Side-chain substitutions in a minibinder against ribosome-binding factor A

The surface of ribosome-binding factor A covered by this binder is a stretch of β-sheet flanked by helices and loops. The target comes from Gammaproteobacteria, and the binder is a 69-residue miniprotein that meets it mainly through two helices. All structures and effects on binding described here are computed estimates, and none has been tested by experiment.

The target sequence is: MAKEYSRTQRIGDQMQRELALLIPREVKDPRLGFITITAVDVSRDIGHAKVFITLMGDFDDEKLALNLEILNDAAGYLRMLLGKSMKLRSVPQLHFHYDASVRRGAELSALIERAVAEDRRHDQGEE

The starting binder sequence is: QLAANPGSATPEQIESVARFMAQFALFHRRRGLPNPLDLQAPLQAEDFFSPEEREDLARRYERALRELQ

A model of the two together, with the target as the first chain:
């Protein structure tokens, strides 16, 4: 149990470092934004990896969806490159996801401020 | 929206990226985690920022760190 979590965490950390090198070099789509990989969560069987990303700067939902599509379309190619760079016999399948936790830090402050303002104007019963 | 077109970033876009980087660094620092931007940001910055814009970004980043700490 504890050793398995440590191994999957180590693989995830190494995948994060390797993908940070590979994505800017290998995914040269001009529609791709300024991607930051925030975490890589590897499944217990090492068959799948969730790669969490965000975009730096301002972006809308359309740009986010496009970037995830570009990255997920490149996932097979990136997996192959990871196999070479990490010298792993079995590389997890890659699934790219948006990391809302980083936005949530700033978003939480804004949400608290909105909730206070809404309570002053609103009857407080509905939502 | 920030484009992969060096030299085209507005001061507002540079400020937005700088503040994100500062918040991101502090988020990881508070959790005792390595900051992934230490590796990742230099690799991509050439696609988005001219050398002059990167200098402006660095200045704004340092200021944002002081303000947010």
């Amino acid at each position: 149990m504890a050793k398995e979590y440590s191994r999957t965490q180590r693989i995830g950390d190494q995948m994060q470092r390797e993908l940070a090198l590979l994505i800017p070099r290998e995914v040269k789509d001009p529609r791709l934004g300024f991607i930051t990989i925030t975490a890589v969560d590897v499944s217990r069987d090492i068959g799948h990896a969730k790669v969490f990303i965000t975009l730096m700067g301002d972006f809308d939902d359309e740009k986010l969806a496009l970037n995830l599509e570009i990255l997920n379309d490149a996932a097979g190619y990136l997996r192959m490159l990871l196999g070479k760079s990490m010298k792993l016999r079995s590389v997890p399948q890659l699934h790219f996801h948006y990391d809302a936790s980083v936005r949530r830090g700033a978003e939480l402050s804004a949400l608290i401020e909105r909730a206070v303002a809404e309570d002053r104007r609103h009857d407080q019963g509905e939502e | 929206q920030l484009a992969a077109n060096p030299g085209s970033a507005t001061p507002e876009q540079i400020e937005s990226v700088a503040r994100f980087m500062a918040q991101f660094a502090l988020f990881h620092r508070r959790r005792g985690l390595p900051n992934p931007l230490d590796l990742q940001a230099p690799l991509q910055a050439e696609d988005f920022f001219s050398p002059e814009e990167r200098e402006d970004l660095a200045r704004r980043y340092e200021r944002a760190l002081r303000e947010l700490q």

Every substitution is made in the binder. Each step alters the template, meaning the best design so far, and is judged against it.

The first step changes Asp47 to His in the second helix, where the aspartate forms a salt bridge with target Lys28. Predicted affinity increases greatly, and the variant becomes the template. The histidine gives up the salt bridge and rests against target Pro24. A ring may suit this spot better than a carboxylate, although contacts also shift elsewhere and could contribute.

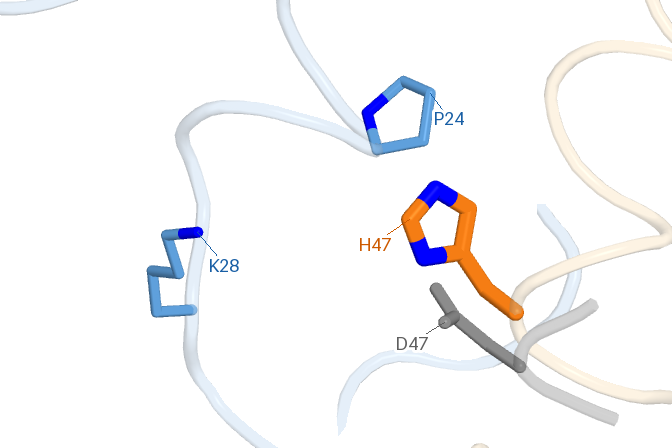
Asp47 to His beside target Pro24 and Lys28, with the old side chain gray, the new one orange and target residues blue. Here and below, any dashes link polar atoms that lie close in one sampled model; the text follows the consensus of the predictions, so the two can differ.

The second step changes Gln44 to Glu. The glutamine touches target Pro24 and Phe34 and hydrogen-bonds to the backbone of target Ile35. Predicted affinity decreases sharply, and the binder can no longer be placed reliably. Glutamate has nearly the same shape but cannot donate a hydrogen bond, so the likely cost is an unpaired charge against the target's strand.

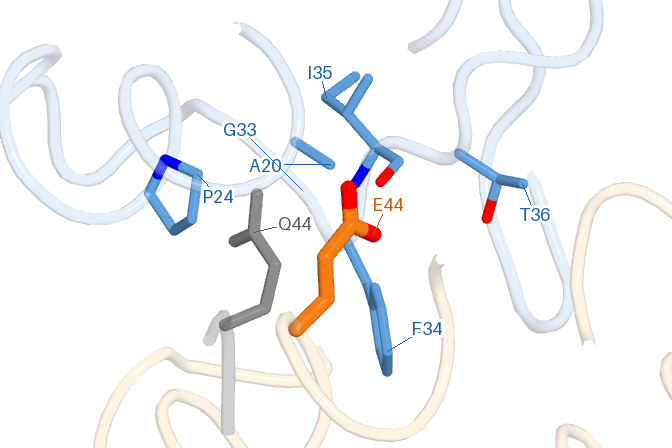
Gln44 to Glu, with target Pro24, Phe34, Ile35 and their neighbors.

Next, Leu39 to Tyr is combined with His47 to Arg. In the template the leucine has no consistent partner, while the histidine lies on target Pro24. Predicted affinity increases, and both substitutions are carried forward. Tyr39 lies against target Arg17, and Arg47 only grazes target Pro24, Asp29, Leu32 and Gly33. Aromatic rings often pair well with arginine, which could explain the gain, but the two contributions cannot be separated.

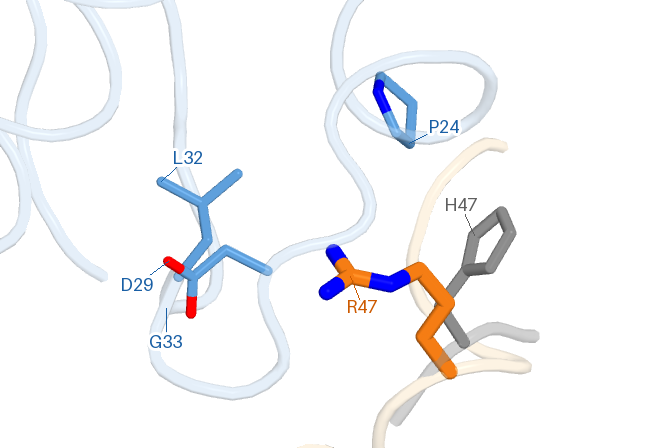
His47 to Arg near target Pro24, Asp29, Leu32 and Gly33.

The fourth step pairs Phe24 to Leu, in the first helix, with Tyr39 to Pro. The phenylalanine covers target Thr36, Thr38, Met56 and Val102, and the tyrosine meets target Arg17. A large decrease in predicted affinity follows. Leu24 retains only target Val102, Pro39 finds no stable partner, and binder Leu37 loses its packing. Proline may distort the second helix, though the smaller side chain at position 24 could also matter.

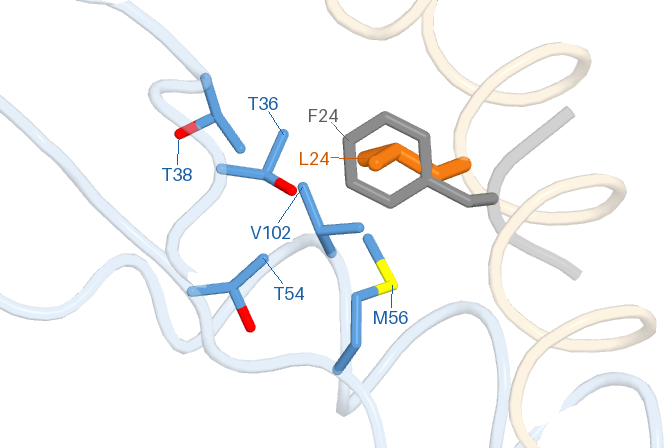
Phe24 to Leu among target Thr36, Thr38, Thr54, Met56 and Val102.

Ala41 to Leu enlarges a second-helix residue that just brushes target Phe34. Predicted affinity is essentially unchanged, and the template is retained. The leucine does settle against that ring, but binder Phe24 loses target Met56, so one hydrophobic contact may simply offset another.

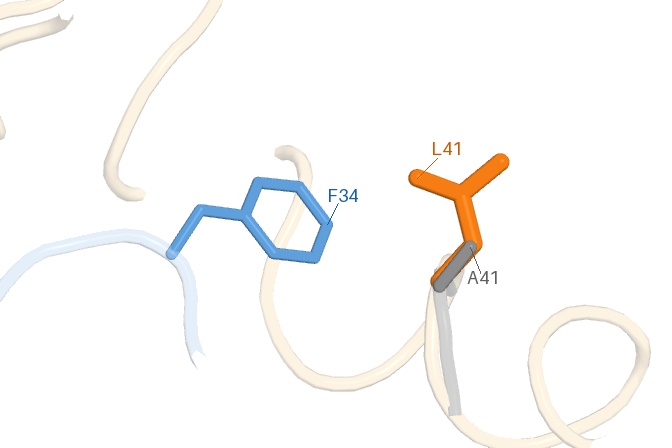
Ala41 to Leu beside target Phe34.

In the sixth step, Val17 to Arg replaces a first-helix side chain that sits against target Met56. Predicted affinity decreases markedly. The arginine makes only glancing contact with target Met56 and Gly57, and binder Phe20 loses target Thr54 and Arg103. A long, charged side chain probably fits poorly where a compact hydrophobic one covered the methionine.

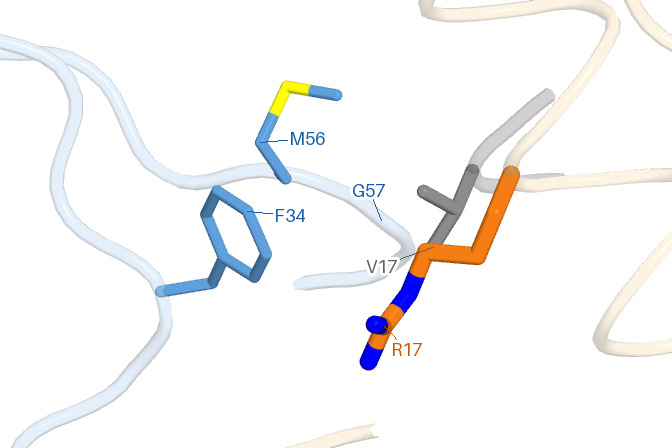
Val17 to Arg near target Phe34, Met56 and Gly57.

Gln40 to Val alters a second-helix residue that touches target Ala20 and Ile37 and hydrogen-bonds to the latter's backbone. The result is a decrease in predicted affinity. Valine contacts target Phe34 instead, while binder Leu37 and Leu43 both lose packing. New contacts appear elsewhere, but apparently do not make up for a hydrogen bond that helps position the helix.

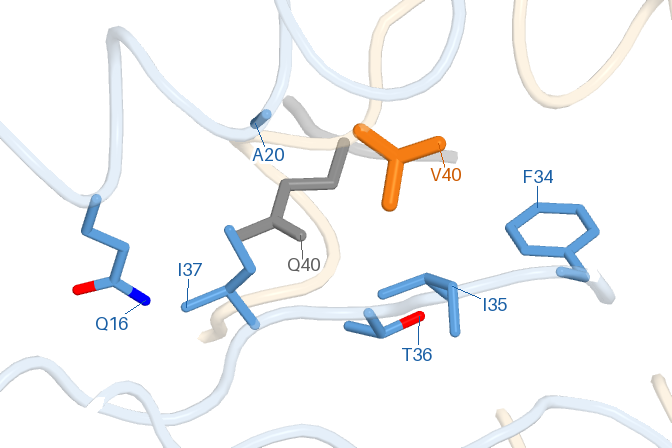
Gln40 to Val, with target Ala20, Phe34, Ile37 and their neighbors.

One helical turn along, Leu43 to Ser shortens a side chain resting on target Ala20 and Leu21. Predicted affinity holds about level, and the template stays. The serine scarcely reaches target Ala20 and Pro24, but binder Arg47 gains packing against that proline and a hydrogen bond to the backbone of target Gly33. These gains may compensate for the missing leucine.

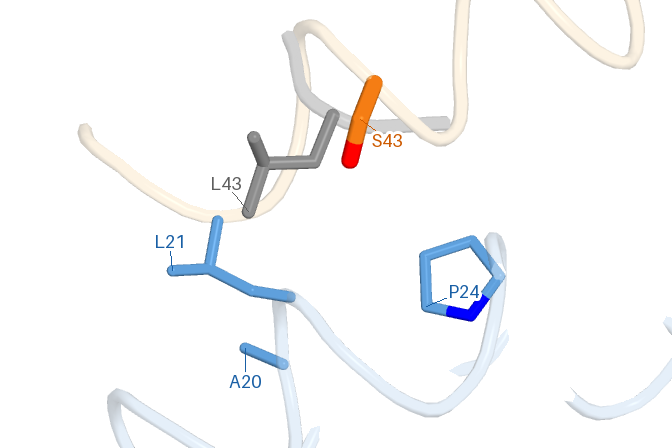
Leu43 to Ser beside target Ala20, Leu21 and Pro24.

The ninth step, Phe24 to Tyr, adds a hydroxyl to the ring that spans target Thr36, Thr38, Met56 and Val102. Predicted affinity decreases. The tyrosine keeps the threonines and the valine but loses the methionine, and it gains no hydrogen bond to the target. The hydroxyl plausibly shifts the ring or is partly buried without a partner.

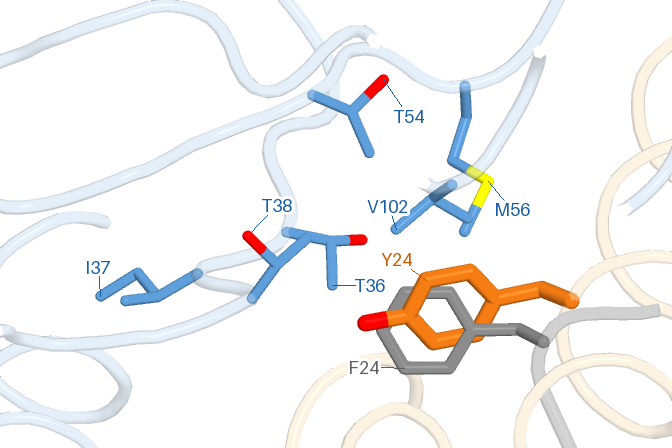
Phe24 to Tyr, with target Thr36, Thr38, Met56, Val102 and their neighbors.

At the binder's amino terminus, Gln1 to Phe replaces a residue that hydrogen-bonds to target Asp60 and touches target Lys63. There is no appreciable change in predicted affinity, and the substitution is not kept. The ring lies along target Asp58, Phe59, Asp60 and Lys63. Broader contact from a probably mobile terminus seems worth about as much as the hydrogen bond it replaces.

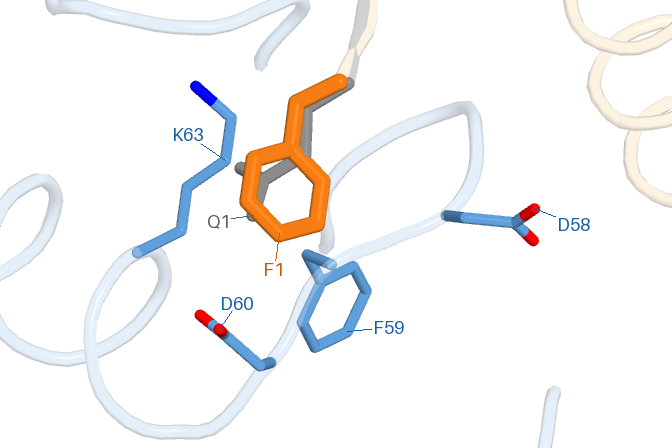
Gln1 to Phe beside target Asp58, Phe59, Asp60 and Lys63.

The eleventh step makes two substitutions, Gln44 to Trp and Phe48 to Trp. The glutamine touches target Pro24 and Phe34 and bonds to the target's Ile35 backbone, while the phenylalanine covers target Gly33 and Phe34. Predicted affinity decreases steeply. Yet both tryptophans keep those contacts, including the hydrogen bond, and reach target Leu32, with Trp44 also meeting target Ile23. The contacts do not explain the loss, though crowding between bulky rings one turn apart is possible.

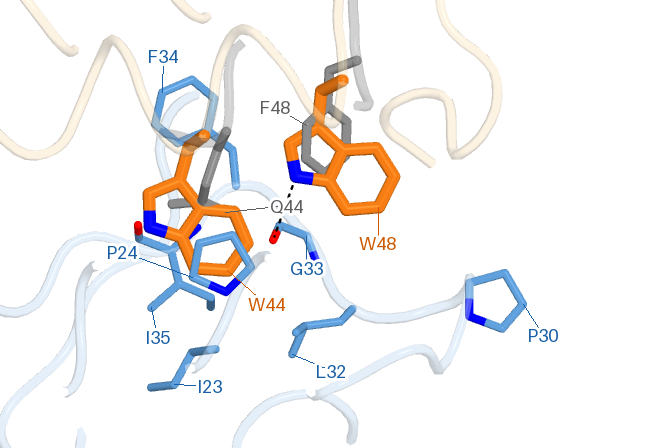
Gln44 to Trp and Phe48 to Trp near target Ile23, Pro24 and Leu32 through Ile35.

Leu37 to Tyr is then tried together with Arg47 to Val. The leucine sits on target Thr36 and Met56, and the arginine lightly contacts target Pro24 and the nearby loop. Predicted affinity decreases greatly, and no dependable arrangement of the complex emerges. Tyrosine may be too large for the leucine's place, or β-branched valine may weaken the helix, but neither substitution is tested alone.

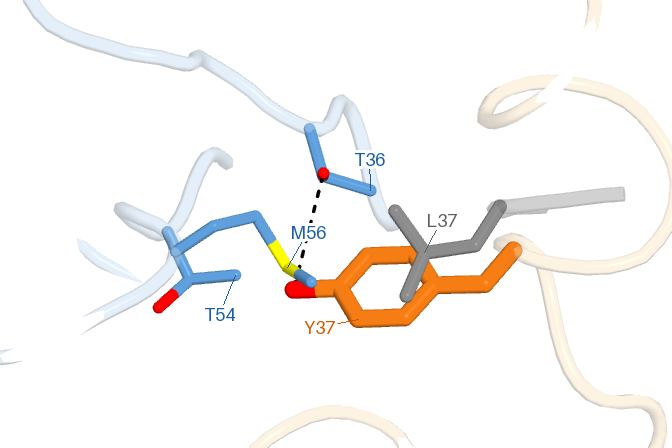
Leu37 to Tyr beside target Thr36, Thr54 and Met56.

Gln40 to Ile returns to the glutamine that contacts target Ala20 and bonds to the backbone of target Ile37. Here the decrease in predicted affinity is large. Like valine, isoleucine turns to target Phe34, with the same losses at binder Leu37 and Leu43. Both results suggest that a branched hydrocarbon cannot stand in for the amide, although the contacts do not show why isoleucine costs more.

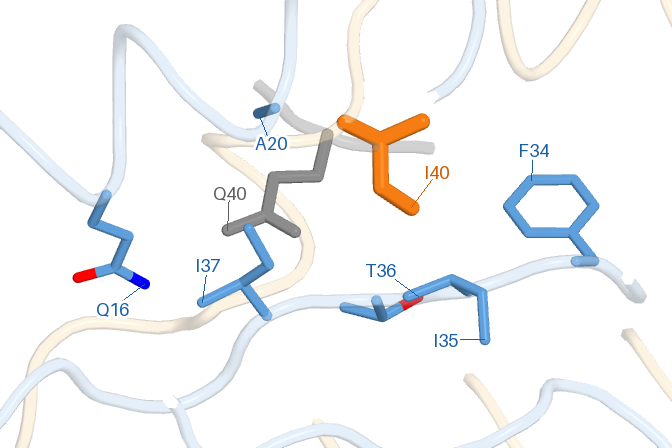
Gln40 to Ile, with target Ala20, Phe34, Ile37 and their neighbors.

The fourteenth step, Phe20 to Ser, removes a first-helix ring that touches target Thr54, Met56, Val102 and Arg103. Predicted affinity increases, and this variant becomes the template. The serine still meets target Met56 and adds a hydrogen bond to the backbone of target Gly57. Nearby, binder Ser16 gains a bond to the backbone of target Asp58, binder Val17 reaches target Phe34, and binder Phe24 picks up target Thr54. The smaller residue probably lets the helix seat more snugly against the target's loop.

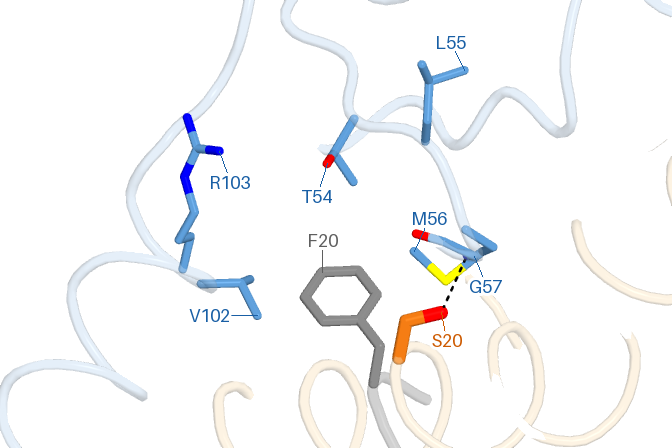
Phe20 to Ser near target Thr54 through Gly57, Val102 and Arg103.

Further along the first helix, Phe27 to Asn replaces a ring lying on target Ser101 and Val102. Predicted affinity stays much the same, so the template keeps its phenylalanine. The asparagine only skims target Gly105, Ala106 and Ser109, which suggests that packing at this edge of the interface contributes little.

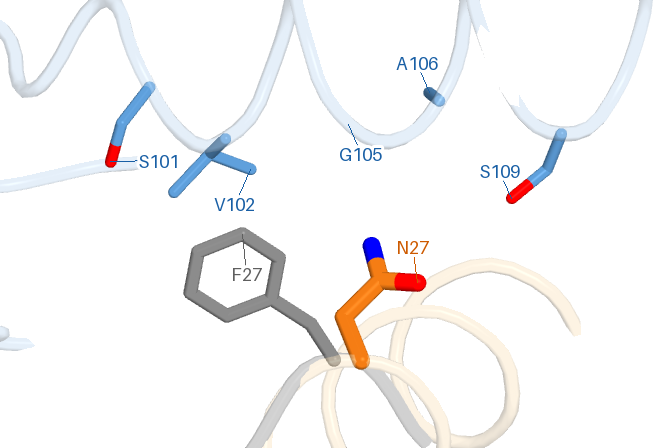
Phe27 to Asn beside target Ser101, Val102, Gly105, Ala106 and Ser109.

Met21 to Trp changes another first-helix residue in contact with target Met56. This substitution decreases predicted affinity. Despite its size, the tryptophan hardly touches that methionine, and binder Ser16 loses a hydrogen bond to target Asp58. The rigid indole may disturb a fit that flexible methionine accommodates.

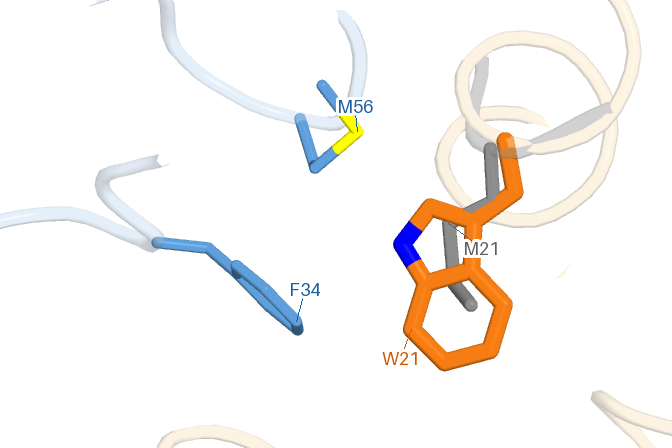
Met21 to Trp near target Phe34 and Met56.

The seventeenth step makes Phe24 to Leu on its own, with the ring now covering target Thr36, Thr38, Thr54, Met56 and Val102. Predicted affinity is about unchanged, and the template stands. Leucine keeps target Thr36, Met56 and Val102, which appears to be enough. This points toward proline as the main cause of the loss in the fourth step, though the two templates differ at position 20.

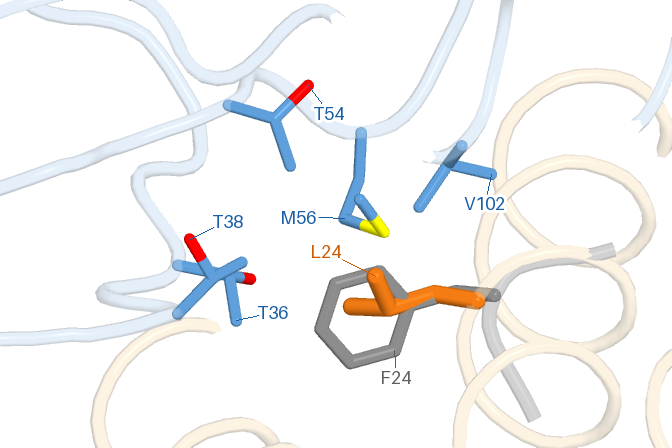
Phe24 to Leu beside target Thr36, Thr38, Thr54, Met56 and Val102.

The best design overall is the one from the fourteenth step. It differs from the start by Phe20 to Ser, Leu39 to Tyr and Asp47 to Arg, has much higher predicted affinity, and forms a confidently modeled interface. In this complex, binder Arg47 rests on target Pro24 and hydrogen-bonds to the backbone of target Leu32 and Gly33.

Its sequence is: QLAANPGSATPEQIESVARSMAQFALFHRRRGLPNPLDYQAPLQAERFFSPEEREDLARRYERALRELQ

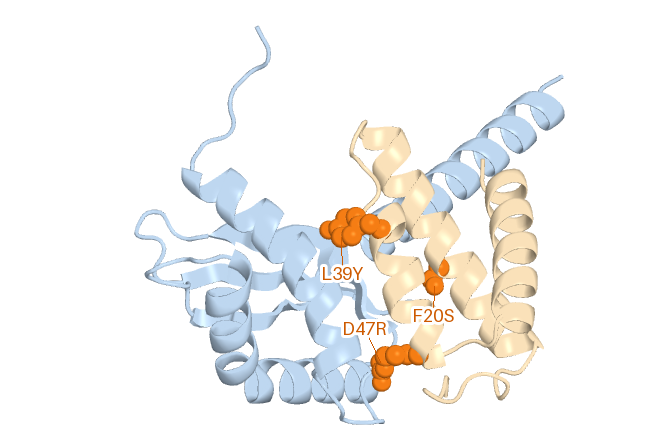
The whole final complex, with the target pale blue, the binder pale orange and the side chains that differ from the start as orange spheres.

The predictions favor a binder that hydrogen-bonds to this target's exposed backbone and covers the adjacent hydrophobic surface with side chains of fitting size. On the second helix, that means glutamines at positions 40 and 44, bonded to target Ile37 and Ile35. Tyr39 and Arg47 are favored as a pair, and Leu37 and Phe48 are best retained, though each was varied only alongside another substitution. On the first helix, the preference is for valine at 17 and methionine at 21 against target Met56, a small hydrogen-bonding serine at 20, and nonpolar phenylalanine or leucine at 24. Binder positions 1, 27, 41 and 43 tolerate the changes tried.

The predictions disfavor arginine at binder position 17, glutamate at 44, branched hydrocarbons at 40, a ring hydroxyl at 24, tryptophan at 21 or at 44 and 48 together, and probably proline within the second helix. On this surface, well-placed hydrogen bonds to the backbone appear to do more for predicted affinity than added bulk.